The target is a STAS-like domain-containing protein from Gammaproteobacteria.

Target sequence: MAVITKEFIRIADDFSDMPYGRDELDGPFNGKVFREKILTPSLKAYPIVHIDMNGTMGYGSSFLDEAFGGLVRDDGFSADELKSRLKLEHSRATVLNRAWNYIEEASN

Starting nanobody, numbered sequentially rather than by an antibody scheme: QVQLQESGGGLVQAGGSLRLSCAASGSLSLFHNVGWYRQAPGKQREFVAISMRRGINYAGSVKGRFTISRDNAKNTVYLQMNSLEPEDTAVYYCNVQRRGQSYWGQGTQVTVSA

This is the structural model for those sequences.
């Protein structure tokens, strides 16, 4: 049985090339919308989700905290589970480190 | 490049409905985000409704009253506006976006009288 086990999402193409802020008060392409409309549904549908974070105008702390930290705080995922299931890609390691730090901080 | 032309605005009494249209000169399927924004006199432009590849985002003030849709065969985006309130009075702009490019229409006036 061939099973599709991986989903691919590119934030710049599937969401916005200027993601910004935490929630609606900050605009339409915020971290809560990304998490609720795209990220969490994908994690519920596929065992592996790959997020290409390249191609945007950058990421602020509120966006990363809400999008990725919110997976643990609000959506019932564990940081350990995400380490094996969520694959983040960016050419700058600092972006990846910040996103993972928010996930790990949320589990404390 | 794409050109956008809004239509369907006008004067309506509170509680009424309007349907805005935005005709595009090219294929709407090329754009990741297609939506409506509005600007009231003396205020900043704000988003109203955005159709993304993976869902629709409405501003809280219009959720449940407004519905965005598109007809890719006609290259047209619609905004159905029901239960209009005077606070909805604004110029409504169509917007399409693709990777670093954003295109706007000229706007259509919507005026809601008490």
């Amino acid at each position: 049985m061939a099973v599709i086990t991986k989903e691919f999402i590119r934030i710049a193409d599937d969401f916005s090339d200027m993601p910004y802020g935490r929630d609606e008060l900050d605009g339409p392409f915020n971290g809560k919308v990304f998490r609720e409309k795209i990220l969490t549904p994908s994690l519920k549908a596929y065992p592996i989700v790959h997020i290409d974070m390249n191609g945007t105008m950058g990421y602020g702390s509120s966006f990363l905290d809400e999008a990725f930290g919110g997976l643990v705080r609000d959506d019932g995922f564990s940081a350990d589970e995400l380490k094996s299931r969520l694959k983040l890609e960016h050419s700058r390691a600092t972006v990846l480190n910040r996103a993972w730090n928010y996930i790990e901080e949320a589990s404390n | 490049q794409v050109q956008l032309q809004e239509s369907g605005g006008g004067l309506v009494q509170a509680g009424g409905s309007l349907r805005l249209s935005c005709a595009a000169s090219g294929s709407l399927s090329l754009f990741h985000n297609v939506g409506w924004y509005r600007q009231a006199p003396g205020k900043q432009r704000e988003f109203v409704a955005i159709s993304m590849r993976r869902g629709i985002n409405y501003a809280g003030s219009v959720k449940g009253r407004f519905t965005i849709s598109r007809d890719n065969a006609k290259n047209t985006v619609y905004l159905q506006m029901n239960s209009l309130e005077p606070e909805d009075t604004a110029v409504y702009y169509c917007n399409v976006q693709r990777r670093g490019q954003s295109y706007w229409g000229q706007g259509t006036q919507v005026t809601v009288s008490a």

Every structure and binding outcome here is a computed prediction, not a measurement.

## Mutant 1: Asn33 to Arg

Q: Asn33, in the binder's CDR1, hydrogen bonds to the backbone of target Phe15 and rests against Phe29. Does changing it to Arg improve predicted binding over the starting sequence, our first working design?

A: No, it declines sharply, and no reliable complex emerges. Arg is probably too long to reproduce Asn's close backbone bond.

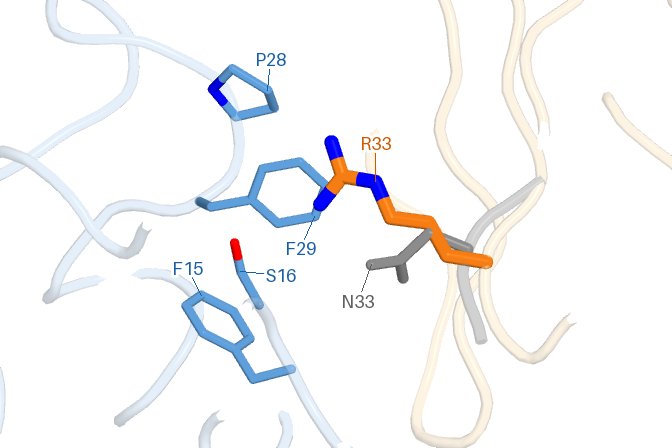
Asn33 to Arg, overlaid on the earlier pose near target Phe15 and Phe29, with the old side chain gray, the new one orange and target residues blue. Each close-up shows one of several predicted models, with close polar atoms joined by dashes; the text follows the consensus of the predictions, so the two can differ.

## Mutant 2: positions 53, 54, 57 and 99

Q: In the binder, Arg53, Arg54 and Arg99 form salt bridges with target Asp14, Glu7 and Asp13 respectively, while Asn57 bonds to the backbone of target Pro28. Are Arg53 to His, Arg54 to Met, Asn57 to Met and Arg99 to Gln together a predicted improvement?

A: No, a big step backward, with the binder's placement uncertain. Stripping positive charge from opposite an acidic surface is a plausible cause, but no single substitution can be blamed.

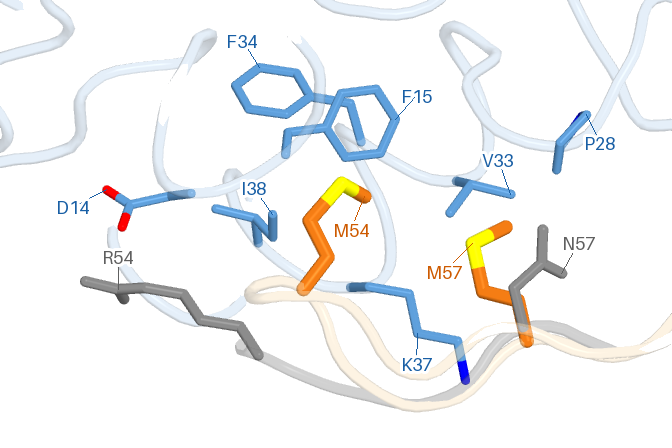
Arg54 to Met and Asn57 to Met, overlaid on the earlier pose near target Asp14, Pro28, Val33 and Ile38.

## Mutant 3: Arg53 to Asn

Q: The binder's Arg53, in CDR2, lies against target Asp14 and pairs with its charge. How does Asn here affect the predicted favourability of binding?

A: It is essentially unaffected. Asn53 hydrogen bonds to the backbone of target Asp13, which may offset the lost salt bridge. The working design keeps Arg.

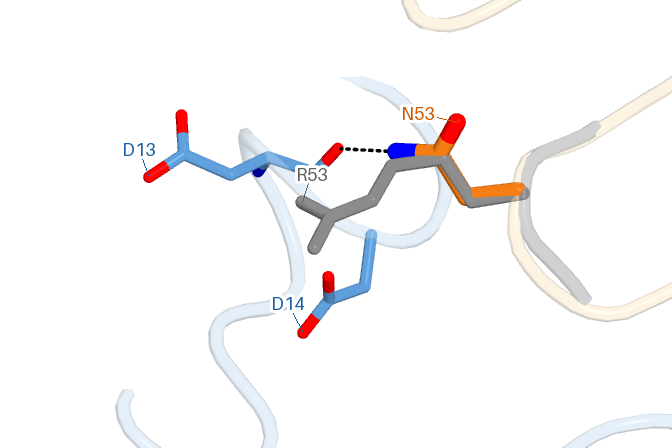
Arg53 to Asn, with target Asp13 and Asp14.

## Mutant 4: Gly55 to Ala

Q: Gly55, in the binder's CDR2, has no consistent contact with the target. Does Gly55 to Ala improve predicted binding over the working design?

A: Yes, it improves greatly. The new methyl group rests against target Lys37, and the neighbouring binder Arg54 gains contact with target Ile9. Ala is less flexible than Gly, so it may also steady the loop. This becomes the working design.

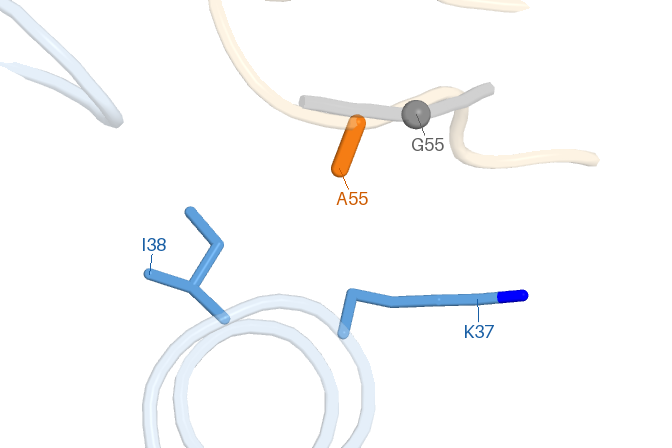
Gly55 to Ala, with target Lys37 and Ile38.

## Mutant 5: positions 53, 54, 56 and 58

Q: Binder Arg54 now pairs with target Glu7 and Asp14, bonds to the Phe8 backbone and lies against Ile9 and Ile38. Binder Arg53 meets target Asp13 and Asp14, while binder Ile56 and Tyr58 graze target Lys37 and Glu24. Is a mutant combining Arg53 to Lys, Arg54 to Pro, Ile56 to Lys and Tyr58 to Phe predicted to be better?

A: No, it is far worse, and the model cannot dock it convincingly. Pro has neither Arg54's charge nor its hydrogen bond donors and could distort the loop, though the other substitutions may contribute.

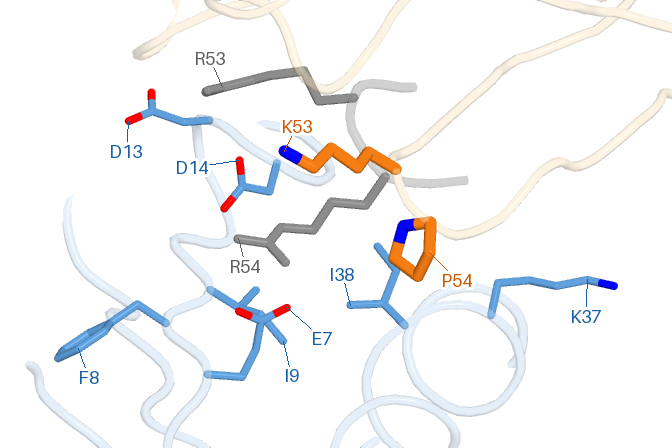
Arg54 to Pro and Arg53 to Lys, with target Glu7, Phe8, Ile9, Asp13 and Asp14.

## Mutant 6: positions 53, 54, 56 and 57

Q: The binder's Arg53 and Arg54 both pair with target Asp14, its Ile56 brushes target Lys37, and its Asn57 meets target Pro28 and Val33. What do Arg53 to Ile, Arg54 to Ser, Ile56 to Glu and Asn57 to Tyr do to the predicted favourability of binding?

A: It drops steeply, leaving no trustworthy pose. CDR2 loses its arginines and gains an acid, which probably suits this acidic patch poorly. The individual effects cannot be separated.

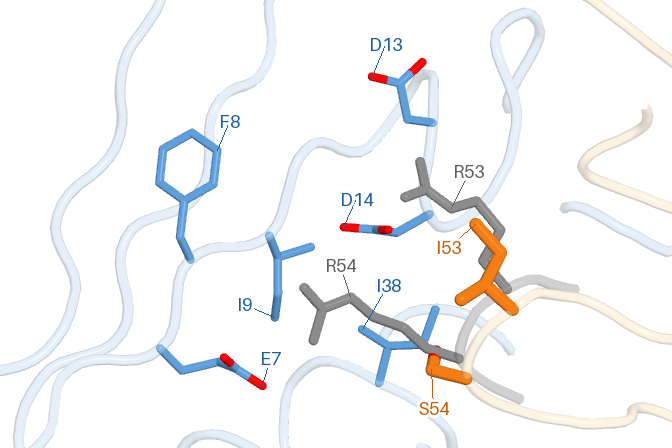
Arg54 to Ser and Arg53 to Ile, overlaid on the earlier pose near target Glu7, Asp13 and Asp14.

## Mutant 7: Asn33 to Leu

Q: Binder Asn33 sits against target Phe29 and bonds to the Phe15 backbone. Does the similarly sized but nonpolar Leu improve predicted binding?

A: No, it declines sharply. Leu33 only grazes target Phe15 and cannot supply the hydrogen bond. Taken with the Arg result, this suggests the site needs a short polar side chain despite its aromatic neighbours.

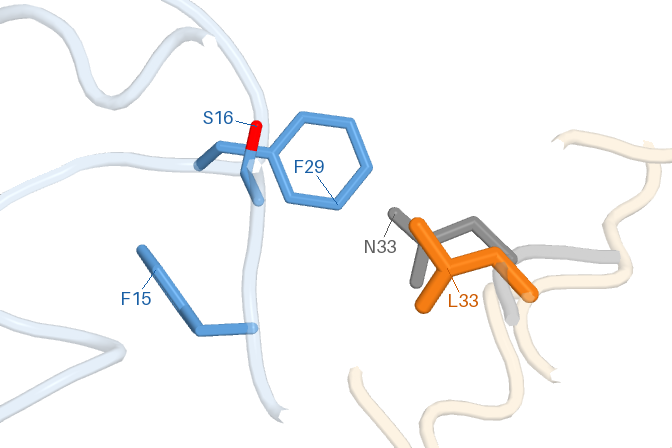
Asn33 to Leu, with target Phe15, Ser16 and Phe29.

## Mutant 8: positions 50, 54, 55 and 56

Q: Binder Ile50 rests on target Pro28 and Phe29, binder Arg54 bridges target Glu7 and Asp14, and binder Ala55 and, faintly, Ile56 touch target Lys37. Is Ile50 to Phe with Arg54 to Met, Ala55 to Gly and Ile56 to Asn a predicted improvement?

A: No, a large step backward, with no dependable binding mode. Undoing the helpful Ala55 probably costs something, and losing Arg54's charge or crowding position 50 may add to that.

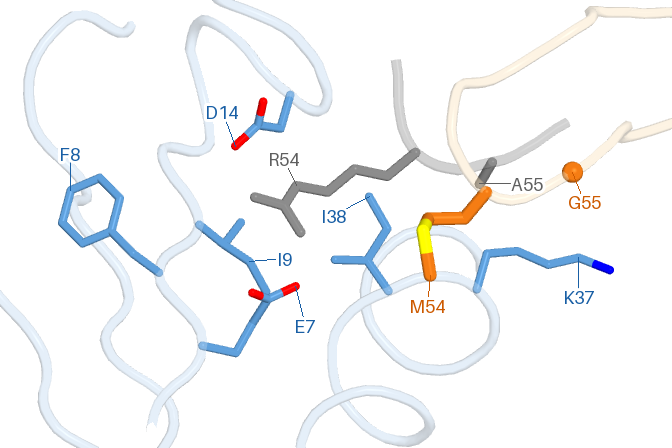
Arg54 to Met and Ala55 to Gly, with target Glu7, Asp14, Lys37 and Ile38.

## Mutant 9: Ile50 to Tyr

Q: Ile50, in the binder's CDR2, makes nonpolar contact with target Pro28 and Phe29. How does Tyr here affect the predicted favourability of binding?

A: It goes down a long way. Tyr50 keeps target Phe29, which binder Gln97 now also reaches, but loses Pro28. Binder Phe47 and Arg54 lose touch with target Glu24 and Ile9 respectively, suggesting that the bulky ring shifts the whole interface.

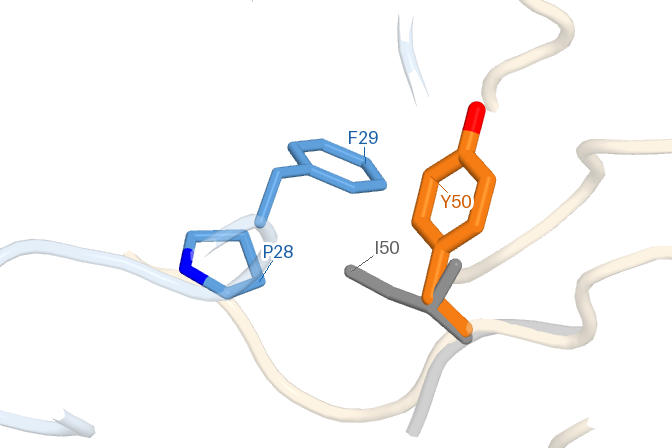
Ile50 to Tyr, with target Pro28 and Phe29.

## Mutant 10: His32 to Asn

Q: In the working design, CDR1's His32 only skims target Ala12 and Asp13. Does His32 to Asn improve predicted binding?

A: Yes, it improves. Asn32 hydrogen bonds to the backbone of target Asp13, as His did in the starting design, and its compact amide may hold that bond more readily. The gain comes even though binder Arg99 loses its salt bridge to Asp13. Asn32 joins Ala55 in the working design.

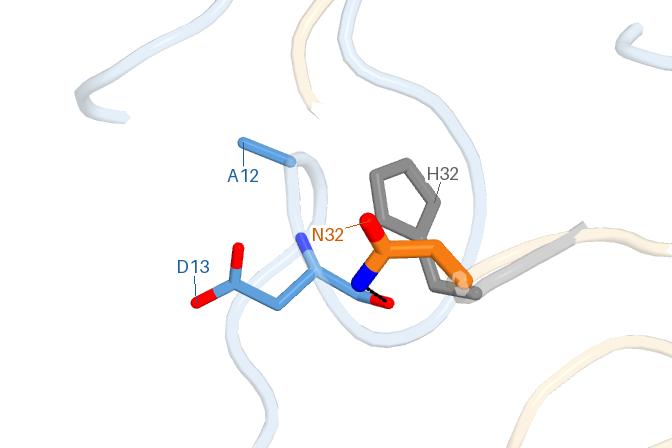
His32 to Asn, with target Ala12 and Asp13.

## Mutant 11: positions 33, 54, 99 and 100

Q: Binder Asn33 bonds to the target's Phe15 backbone, and binder Arg54 pairs with target Glu7 and Asp14. In CDR3, Arg99 grazes target Asp17 and the Gly100 backbone bonds to it. Are Asn33 to Leu, Arg54 to Gln, Arg99 to Trp and Gly100 to Val together predicted to beat the working design?

A: No, they are a major step backward, and the complex is poorly defined. Leu33 was very damaging alone and could be explanation enough, so we learn little about the rest.

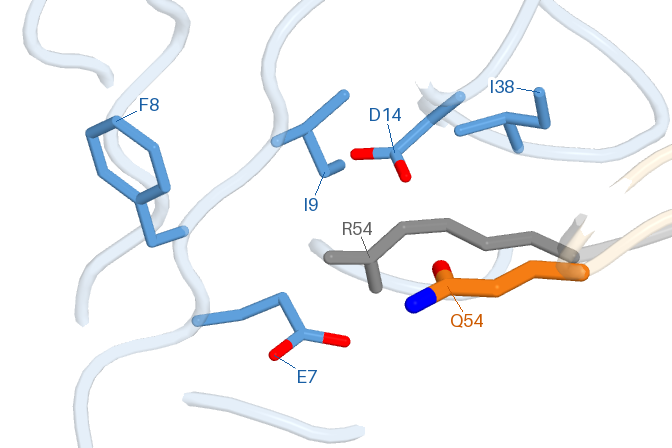
Arg54 to Gln, overlaid on the earlier pose near target Glu7, Phe8, Ile9 and Asp14.

## Mutant 12: Ile50 to Val

Q: Binder Ile50 lies against target Pro28 and Phe29. What does shortening it to Val do to the predicted favourability of binding?

A: It stays about the same. Val50 reaches both residues, so Ile's extra carbon seems dispensable. The working design retains Ile.

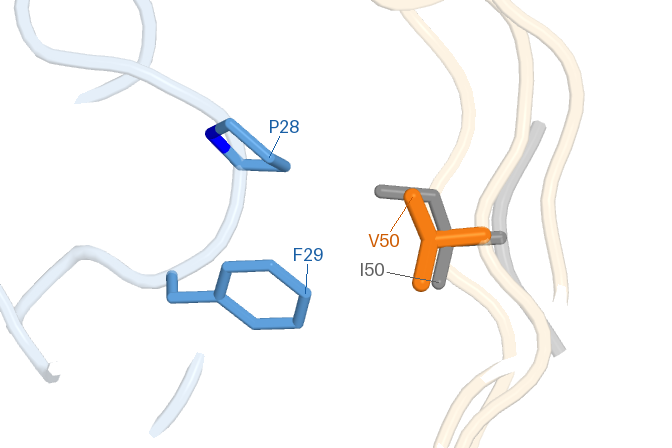
Ile50 to Val, with target Pro28 and Phe29.

## Mutant 13: Arg54 to His

Q: Binder Arg54 engages the target's Glu7 and Asp14 charges, its Phe8 backbone, and its Ile9 and Ile38 side chains. Does Arg54 to His improve predicted binding?

A: No, it declines sharply. His54 keeps no lasting contact, probably because it is shorter and mostly uncharged. This isolates position 54 and suggests that losing Arg also hurt the combined mutants carrying Met, Pro, Ser or Gln there.

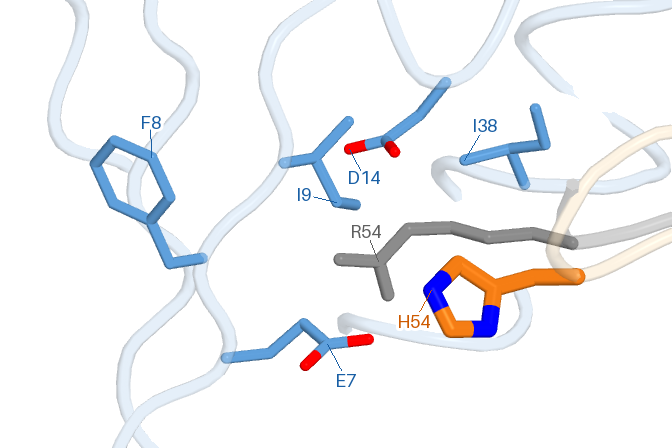
Arg54 to His, with target Glu7, Phe8, Ile9, Asp14 and Ile38.

## Mutant 14: Ser102 to Asn

Q: Ser102, in the binder's CDR3, makes no regular contact with the target. Is Ser102 to Asn a predicted improvement?

A: No, it is roughly equal. Asn102 also stays off the target, and binder Arg99 moves near the like-charged target Arg10 at no evident net cost. Ser stays.

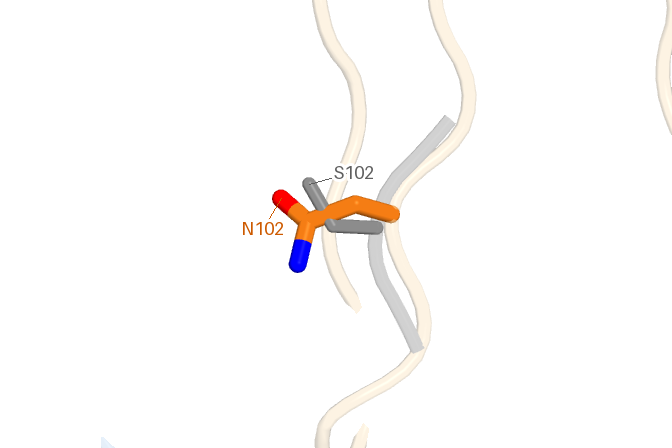
Ser102 to Asn, with no target residue close enough to draw.

## Mutant 15: positions 29, 30, 34 and 50

Q: The binder's CDR1 residues Ser29, Leu30 and Val34 have no stable target contacts, while its Ile50 meets target Pro28 and Phe29. How do Ser29 to Ala, Leu30 to Ser, Val34 to Ala and Ile50 to Val affect the predicted favourability of binding?

A: It goes up, and all four enter the working design. The contacts do not explain why: the CDR1 replacements stay off the target, Val50 keeps only Phe29, and binder Phe47 loses target Glu24. Val50 alone was neutral, so a change in CDR1's shape is possible, but no one substitution earns the credit.

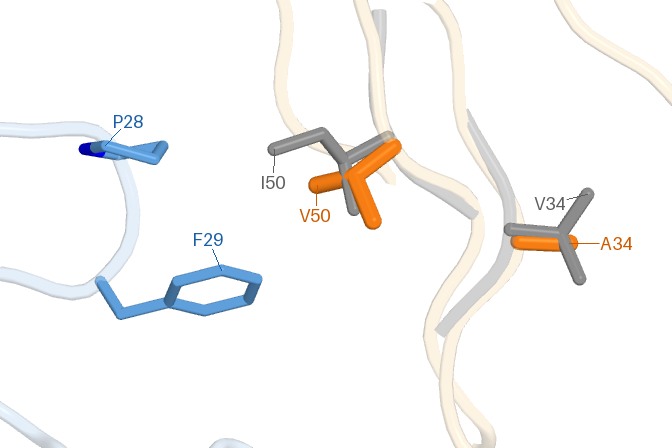
Ile50 to Val and Val34 to Ala, with target Pro28 and Phe29.

## Mutant 16: Asn32 to Leu

Q: Binder Asn32 sits against target Asp13 and bonds to its backbone. Does Asn32 to Leu improve predicted binding?

A: No, it declines. Leu32 spreads across target Asp13, Asp14 and Ser16 but makes no hydrogen bond, and binder Arg54 loses target Ile9. Wider nonpolar contact seems a poor trade on so polar a surface.

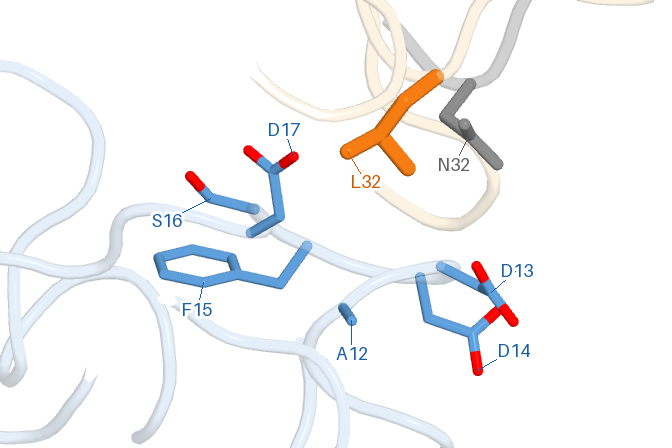
Asn32 to Leu, with target Asp13, Asp14 and Ser16.

## Mutant 17: Ala59 to Tyr

Q: Ala59, in the binder's CDR2, just brushes target Glu24. Is Ala59 to Tyr predicted to improve on the working design?

A: No, the two are about level. Tyr59 settles against Glu24, binder Tyr37 reaches target Pro28, and binder Phe47 gains target Glu24 and Gly27. Binder Asn32, however, fits less closely against target Asp13, so the changes may cancel. Ala stays.

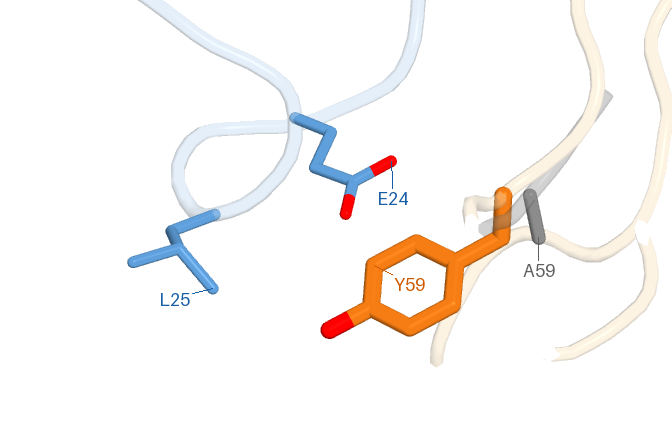
Ala59 to Tyr, with target Glu24 and Leu25.

## Mutant 18: Val50 to Tyr

Q: Binder Val50 rests against target Phe29. With CDR1 now altered, how does Val50 to Tyr affect the predicted favourability of binding?

A: It falls steeply, and the model finds no convincing complex. As in mutant 9, the ring is probably too large for this spot.

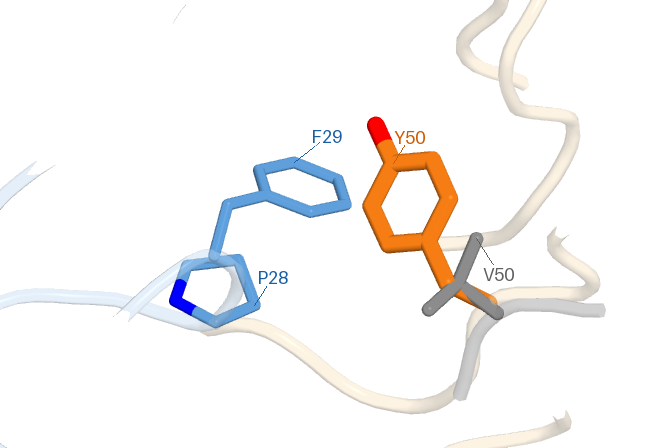
Val50 to Tyr, with target Pro28 and Phe29.

## The resulting design

The best design overall is mutant 15, which carries Ser29 to Ala, Leu30 to Ser, His32 to Asn, Val34 to Ala, Ile50 to Val and Gly55 to Ala. It is predicted to bind far better than the starting nanobody, with a confidently modelled interface.

Final sequence: QVQLQESGGGLVQAGGSLRLSCAASGSLASFNNAGWYRQAPGKQREFVAVSMRRAINYAGSVKGRFTISRDNAKNTVYLQMNSLEPEDTAVYYCNVQRRGQSYWGQGTQVTVSA

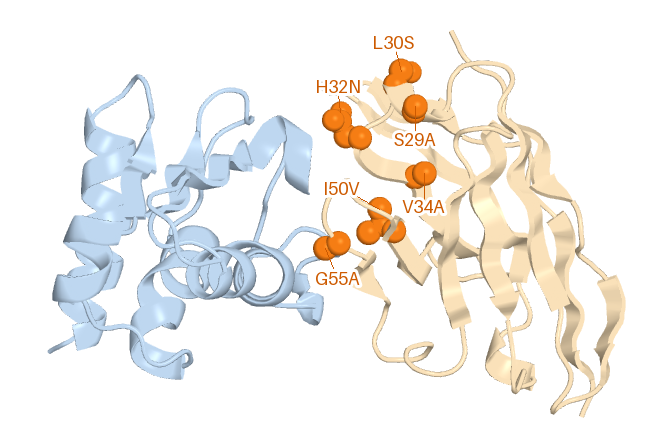
The whole final complex, with the target pale blue, the binder pale orange and side chains that differ from the start as orange spheres.

## What this target wants

The predictions favor a long, positively charged side chain at binder position 54, where Arg spans target Glu7 and Asp14 and bonds to the Phe8 backbone. They favor short polar amides at binder positions 32 and 33, where Asn bonds to the backbone of target Asp13 and Phe15. Small nonpolar residues suit binder position 50 (Val or Ile, against target Phe29) and position 55 (Ala, against target Lys37).

The modelled interface also uses binder Phe47 and Met52 against target Pro28, Phe15 and Phe29, binder Asn57 bonded to the Pro28 backbone, and the backbones of binder Gly60 and Gly100 bonded to target Glu24 and Asp17. None of these was changed alone. Binder positions 53, 59 and 102 each tolerate the one substitution tested there by itself.

The predictions argue against replacing the binder's Arg54, returning to Gly at 55, or using Leu at 32 or 33, Arg at 33, or Tyr at 50. Touching more of this target does not by itself improve predicted binding, especially when it costs a backbone hydrogen bond.